# Nanobody variants against an ABM domain-containing protein

The target is an ABM domain-containing protein. The site of interest spans a helical surface and a nearby loop, and the binder is a 126-residue nanobody.

Target sequence: MITEVVQVDIKPGQEKDFEQAVEMAQSIFKRSKGWKSLEIHRSIEKPSRYRLFIKWETLESHTVDFREGPNFTEWRALVGPYFAAPPEVEHMTAIGKF

Starting nanobody: EVQLLESGGGLVQPGGSLRLSCAASGFPFKLYAMSWVRQAPGKGPEWVSGITAGSKIIYYADSVQGRFTISRDNSKNTLYLQMNSLRAEDTAVYYCARDLLYPLPGFPVSLNPDSRGQGTLVTVSS

The two are predicted to dock like this:
Amino acid sequence: MITEVVQVDIKPGQEKDFEQAVEMAQSIFKRSKGWKSLEIHRSIEKPSRYRLFIKWETLESHTVDFREGPNFTEWRALVGPYFAAPPEVEHMTAIGKF
Amino acid sequence: EVQLLESGGGLVQPGGSLRLSCAASGFPFKLYAMSWVRQAPGKGPEWVSGITAGSKIIYYADSVQGRFTISRDNSKNTLYLQMNSLRAEDTAVYYCARDLLYPLPGFPVSLNPDSRGQGTLVTVSS
């Protein structure tokens, strides 16, 4: 299991619409092979900045299966209009829980 | 550490052809989208083409559509760009870039040194 960490900056004034779009995207992710969960966090210091923590069974589930399928296109169309800048994506493994 | 090494550049006449290669190491190459990005002297970076990890989806900039062909060999961790019908305006340093398929509309592409090699120079001149 890996965590996809996405940082996005949202166009000022469109934060609520973006949050609703992510909520609507639940069905897209639930249909996606190897998807496990999604958690969305809003920055306190930078209210137009968000981080998504998306759990995938494998790195391949995201970088190959999702990226090459219709669900990625649907996701990008749903949320892409709200981006103020290109998203920053990193993949992580959990090394500890305390 | 991610390492990308571009090669195959050189001097070519207009209408000529070149094939660029990018040798990748330090990451699971077969799991990442890859792109070619070029930078002409005195200009900002320009995205050229992108390919998905499995080669199922391929994109080209309008300026190279029909003349350039991107491909990859995941067994050799190598990305390729076949450039045909070369023009003077194709003169640039060409970089390969990890984890970039297609730039967002309205946003310039960035050449982060941590995500690209040293580049290979292509000069198209009569």

Residues are numbered sequentially along each chain, not by an antibody scheme. All structures and outcomes here are computed rather than measured.

In the starting model, the binder's CDR1 rests L31 and Y32 against target L59. CDR2 surrounds target E68, hydrogen bonding to it through T52 and the backbones of A53 and G54. In CDR3, D99 forms a salt bridge with target R67, while L104 and F107 cover the target loop from F83 to P86. This design is the first running best, and every change is made to the binder.

## Trial 1

The binder is altered by L31→W/G54→L, and its predicted grip is greatly loosened. Beforehand, binder L31 touches target L59 and E60, and the G54 backbone bonds to target E68. The variant cannot be placed reliably. Tryptophan may crowd the helix, or leucine may suit the acidic surroundings poorly, but neither is tested alone.

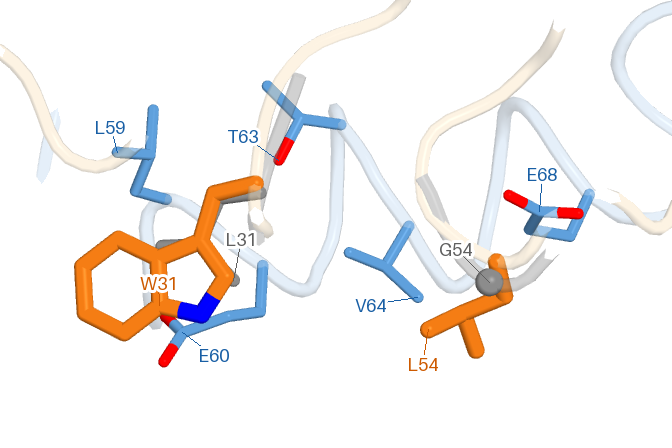
L31→W/G54→L, with old side chains in gray, new ones in orange, and target L59, E60, T63, V64 and E68 in blue. Throughout, dashed lines are the polar contacts of just the one model drawn; the description keeps to bonds found in a majority of the models.

## Trial 2

Y32→N/F107→M is likely a major setback. It removes the binder's rings from target L59 and the target's A84–P86 stretch, leaving no dependable pose. Small, polar asparagine is plausibly a poor partner for leucine, though flexible methionine may share the blame.

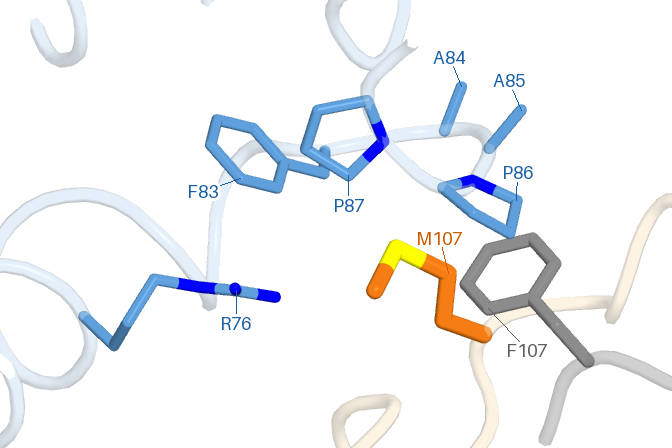
F107→M beside target R76 and F83 through P87.

## Trial 3

After L31→I/T52→R, predicted affinity is much lower. Isoleucine moves the branch point of the side chain facing target L59, and arginine replaces a compact hydrogen-bond partner of target E68. The new contacts are uncertain, but arginine may be too long here despite its complementary charge.

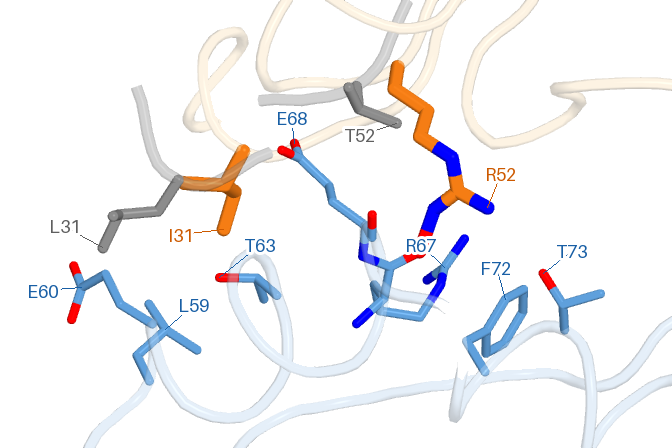
L31→I/T52→R with target residues including L59, E60, T63 and E68.

## Trial 4

Versus the running best, the T52→R/D99→Y variant is predicted to be a far weaker binder. Arginine again replaces the threonine at target E68, and tyrosine removes the charge that pairs with target R67. No convincing complex emerges, so disruption of this polar patch is only an inference.

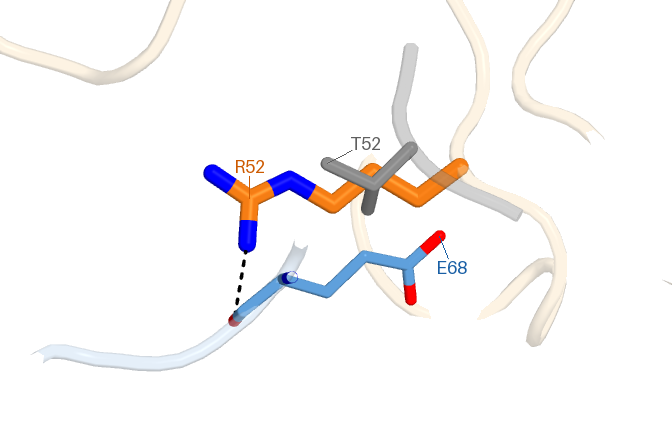
T52→R beside target E68.

## Trial 5

T52→I/D99→Q sharply weakens predicted affinity. Isoleucine lacks the hydroxyl that bonds to target E68, and neutral glutamine cannot form a salt bridge with target R67. Either loss could matter, and the modelled placement is too doubtful to distinguish them.

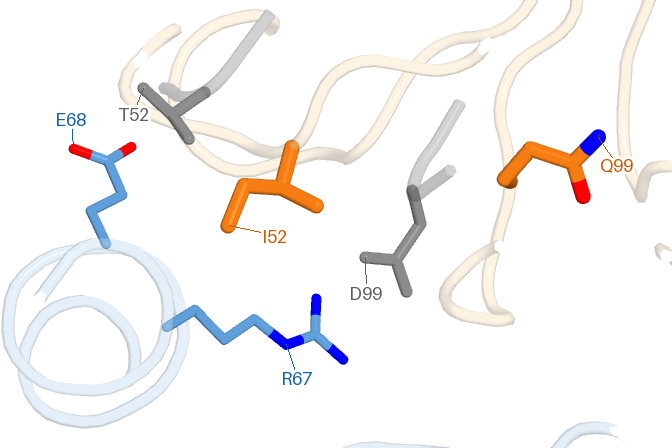
T52→I/D99→Q with target R67 and E68.

## Trial 6

The binder is altered by Y32→G/T52→H/F107→I, which greatly loosens its computed grip. Glycine deletes the side chain lying on target L59, histidine adds bulk near target E68, and isoleucine reshapes the contact with the target loop. With every CDR disturbed and the pose unresolved, no single cause stands out.

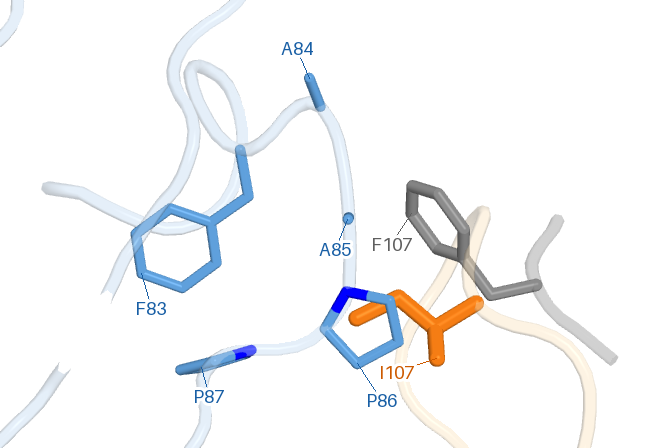
F107→I, overlaid on the earlier design's pose, with target F83 through P87.

## Trial 7

Y32→E/D99→T/F107→H is likely a large step backward. Two binder residues facing hydrophobic surface become more polar, and target R67 loses its acidic partner. Polar groups are costly to bury, which may contribute, but there is no trustworthy structure to check.

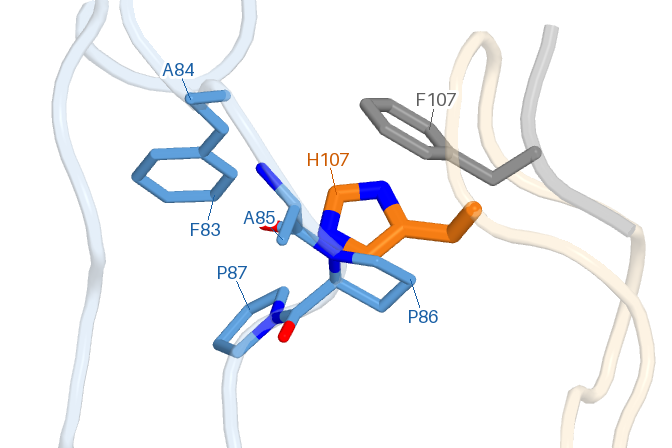
F107→H, placed on the earlier design's pose, near target F83 through P87.

## Trial 8

After Y32→H/A53→R/F107→Y, expected affinity is far lower. Rings remain at the positions that faced target L59 and the loop, though their polarity changes. A long arginine replaces binder A53, whose backbone bonds to target E68. Crowding there is possible, although the docking is uncertain.

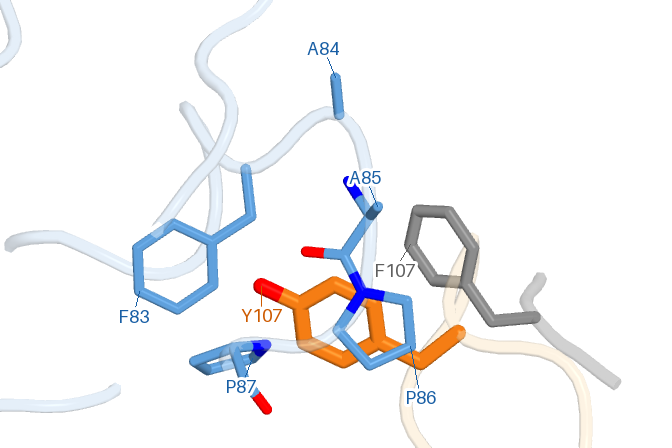
F107→Y, superimposed on the earlier design's pose, with target F83 through P87.

## Trial 9

Versus the running best, A53→N/S55→H is predicted to bind much more weakly. Binder S55 only grazes target E68, whereas binder A53 hydrogen bonds to it. Both side chains grow and the model finds no settled pose, perhaps because this CDR2 turn no longer fits around the glutamate.

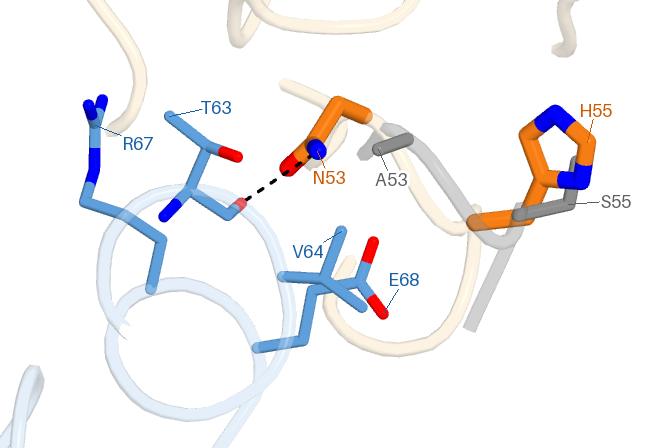
A53→N/S55→H with target T63, V64, R67 and E68.

## Trial 10

Y32→F/G54→R improves predicted affinity. Binder R54 keeps glycine's backbone bond to target E68, adds a salt bridge to it, and lies against both it and target V64. Binder F32, lacking tyrosine's hydroxyl, stays on target L59 and also meets T63. Elsewhere, binder Y102 gains contact with target F72.

Arginine seems well suited to a valine beside a glutamate, offering a hydrocarbon stem and a positive tip, but its share of the gain is not isolated. Both changes carry forward into the new running best.

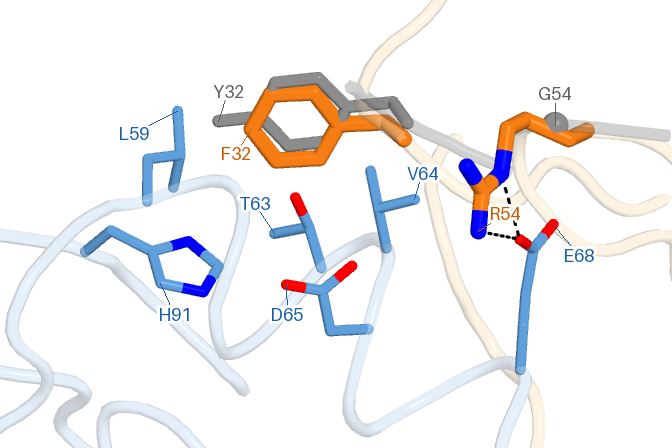
Y32→F/G54→R with target L59, T63, V64, D65, E68 and H91.

## Trial 11

The binder is altered by A53→W/Y102→F, and its modelled hold becomes far looser. In the running best, binder Y102 sits among target F72, R76, F83 and P87 and hydrogen bonds to target W75. Phenylalanine lacks its hydroxyl, while tryptophan may crowd the turn at target E68. Without a reliable pose, either explanation remains open.

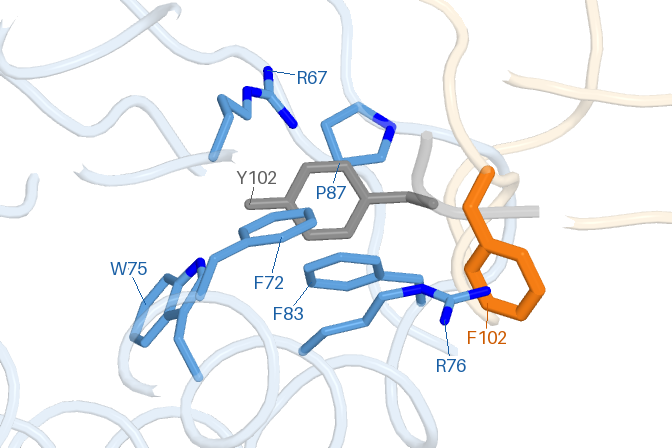
Y102→F, overlaid on the earlier design's pose, among target R67, F72, W75, R76, F83 and P87.

## Trial 12

T52→I/F107→D is likely a setback. Binder I52 still touches target E68 but loses the hydrogen bond, and binder R54, K56 and I57 stop packing against that glutamate. Binder position 107 trades contact with target F83 for a salt bridge to target R76. Binder L100, L101 and P108 pick up target V89, P87 and P86, respectively, but these gains apparently do not repay the losses.

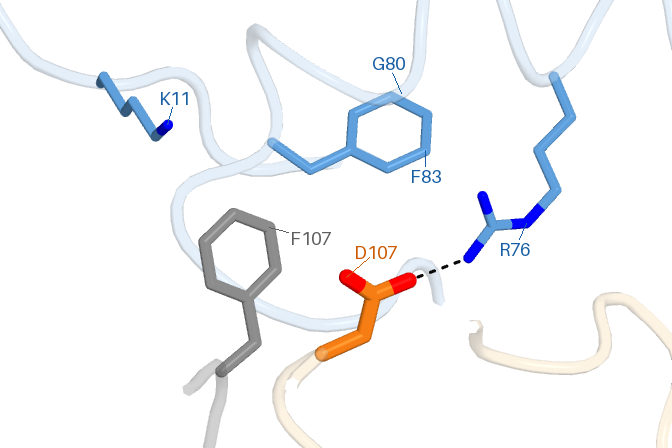
F107→D with target K11, R76, G80 and F83.

## Trial 13

After K30→R/K56→N/F107→L, predicted affinity is much higher. In the running best, binder F107 rests on target F83; leucine reaches A84 and A85 as well, suggesting a closer fit to this nonpolar loop. Binder position 30 has no consistent target contact before or after. Binder N56 only brushes target E68, where lysine packed, and binder T52 loses its hydrogen bond there.

Leucine offers the most visible explanation, though the changes are not tested separately. All three join the running best.

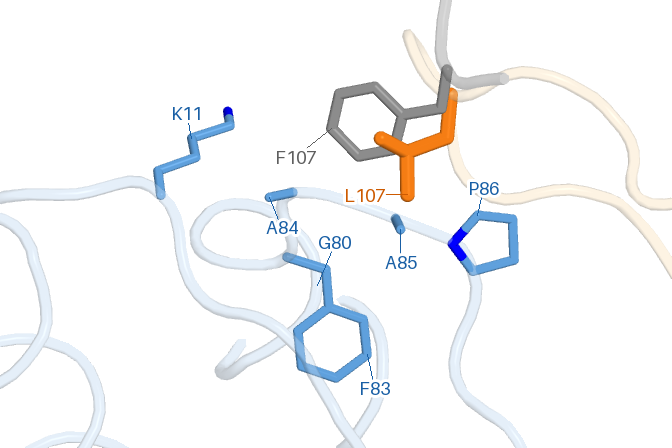
F107→L with target K11, G80 and F83 through P86.

## Trial 14

Versus the running best, the F32→L/I57→W variant is computed to be much the weaker binder. Binder F32 now spans target L59, T63 and H91, whereas leucine retains only T63. Tryptophan loses isoleucine's faint contact with target E68. Binder R54 also loses its backbone bond and packing there, and binder Y102 leaves target F72. Reduced coverage at 32 or added bulk at 57 may unsettle the wider interface.

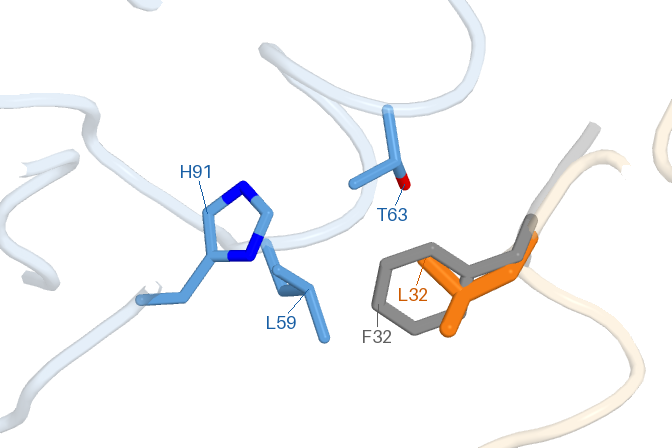
F32→L with target L59, T63 and H91.

## Trial 15

A53→R/R54→K greatly weakens predicted affinity. Both original backbones bond to target E68, and the variant has no credible pose. Lysine preserves the charge at 54, so suspicion falls on 53, where every enlargement has fared badly, though always alongside other changes.

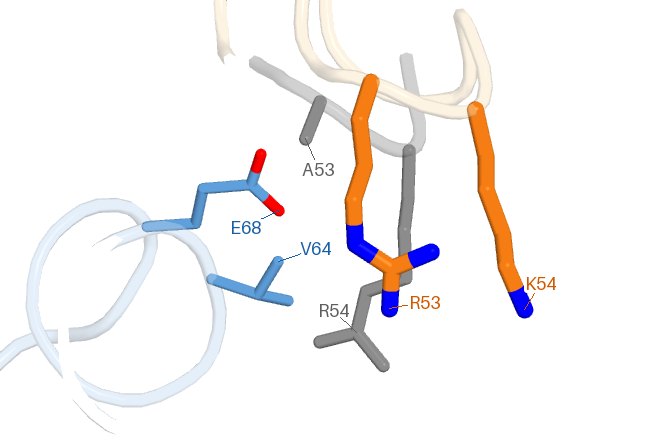
A53→R/R54→K beside target V64 and E68.

## Trial 16

The binder is altered by R54→H/L101→D/L107→W, and its predicted grip is loosened. Binder H54 keeps the packing and backbone bond, but a hydrogen bond replaces the salt bridge to target E68. Binder position 101 stays marginal, grazing target R76 instead of R67. Binder W107 lies on target G80 and P81 rather than F83–A85, the pose shifts, and binder L104 loses target F83. Tryptophan may be too large for leucine's place, and the lost salt bridge may add to the cost.

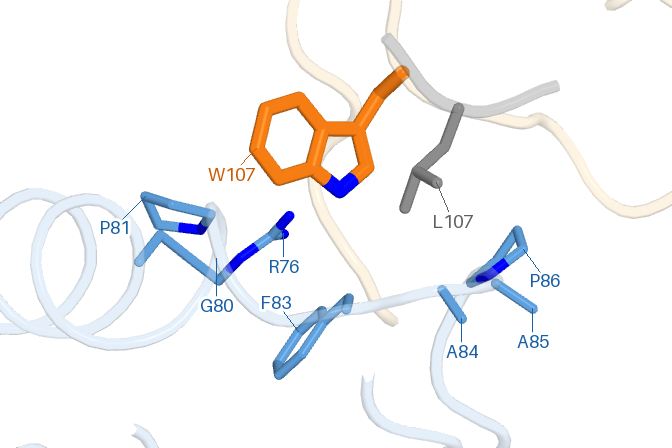
L107→W with target R76, G80, P81 and F83 through P86.

## The best design and what the target wants

The overall best comes from trial 13. It carries K30→R/Y32→F/G54→R/K56→N/F107→L, has a confidently modelled interface, and is predicted to bind far better than the start.

Final nanobody: EVQLLESGGGLVQPGGSLRLSCAASGFPFRLFAMSWVRQAPGKGPEWVSGITARSNIIYYADSVQGRFTISRDNSKNTLYLQMNSLRAEDTAVYYCARDLLYPLPGLPVSLNPDSRGQGTLVTVSS

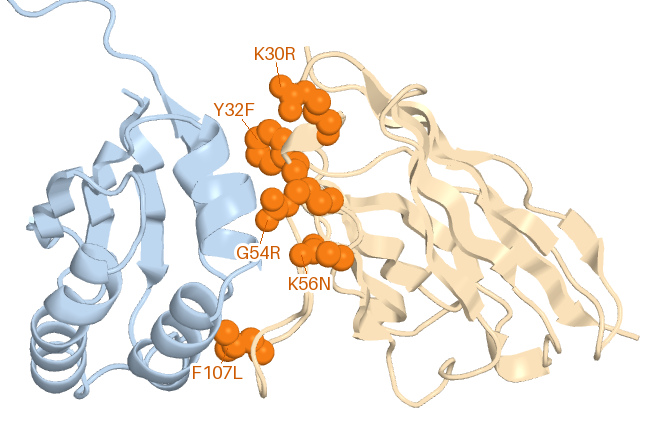
The final complex, with the target pale blue, the binder pale orange, and side chains that differ from the start as orange spheres.

Around target E68, the predictions favor compact binder residues at 52 and 53, backbone hydrogen bonds from 53 and 54, and an arginine at 54 that also covers target V64. They favor keeping the acidic binder D99 opposite target R67.

The remaining preferences are largely hydrophobic. Binder L31 and an aromatic F32 cover the region around target L59, and binder Y102 lies against target F72 and R76. Binder leucines 104 and 107 meet target F83, with the latter extending over A84 and A85.

The predictions disfavor variants with bulk at binder 52 or 53, a smaller or more polar residue at 32, no charge at 99, or a charged or oversized residue at 107. Because every trial combines changes, these are patterns across variants, and each position's separate contribution remains uncertain.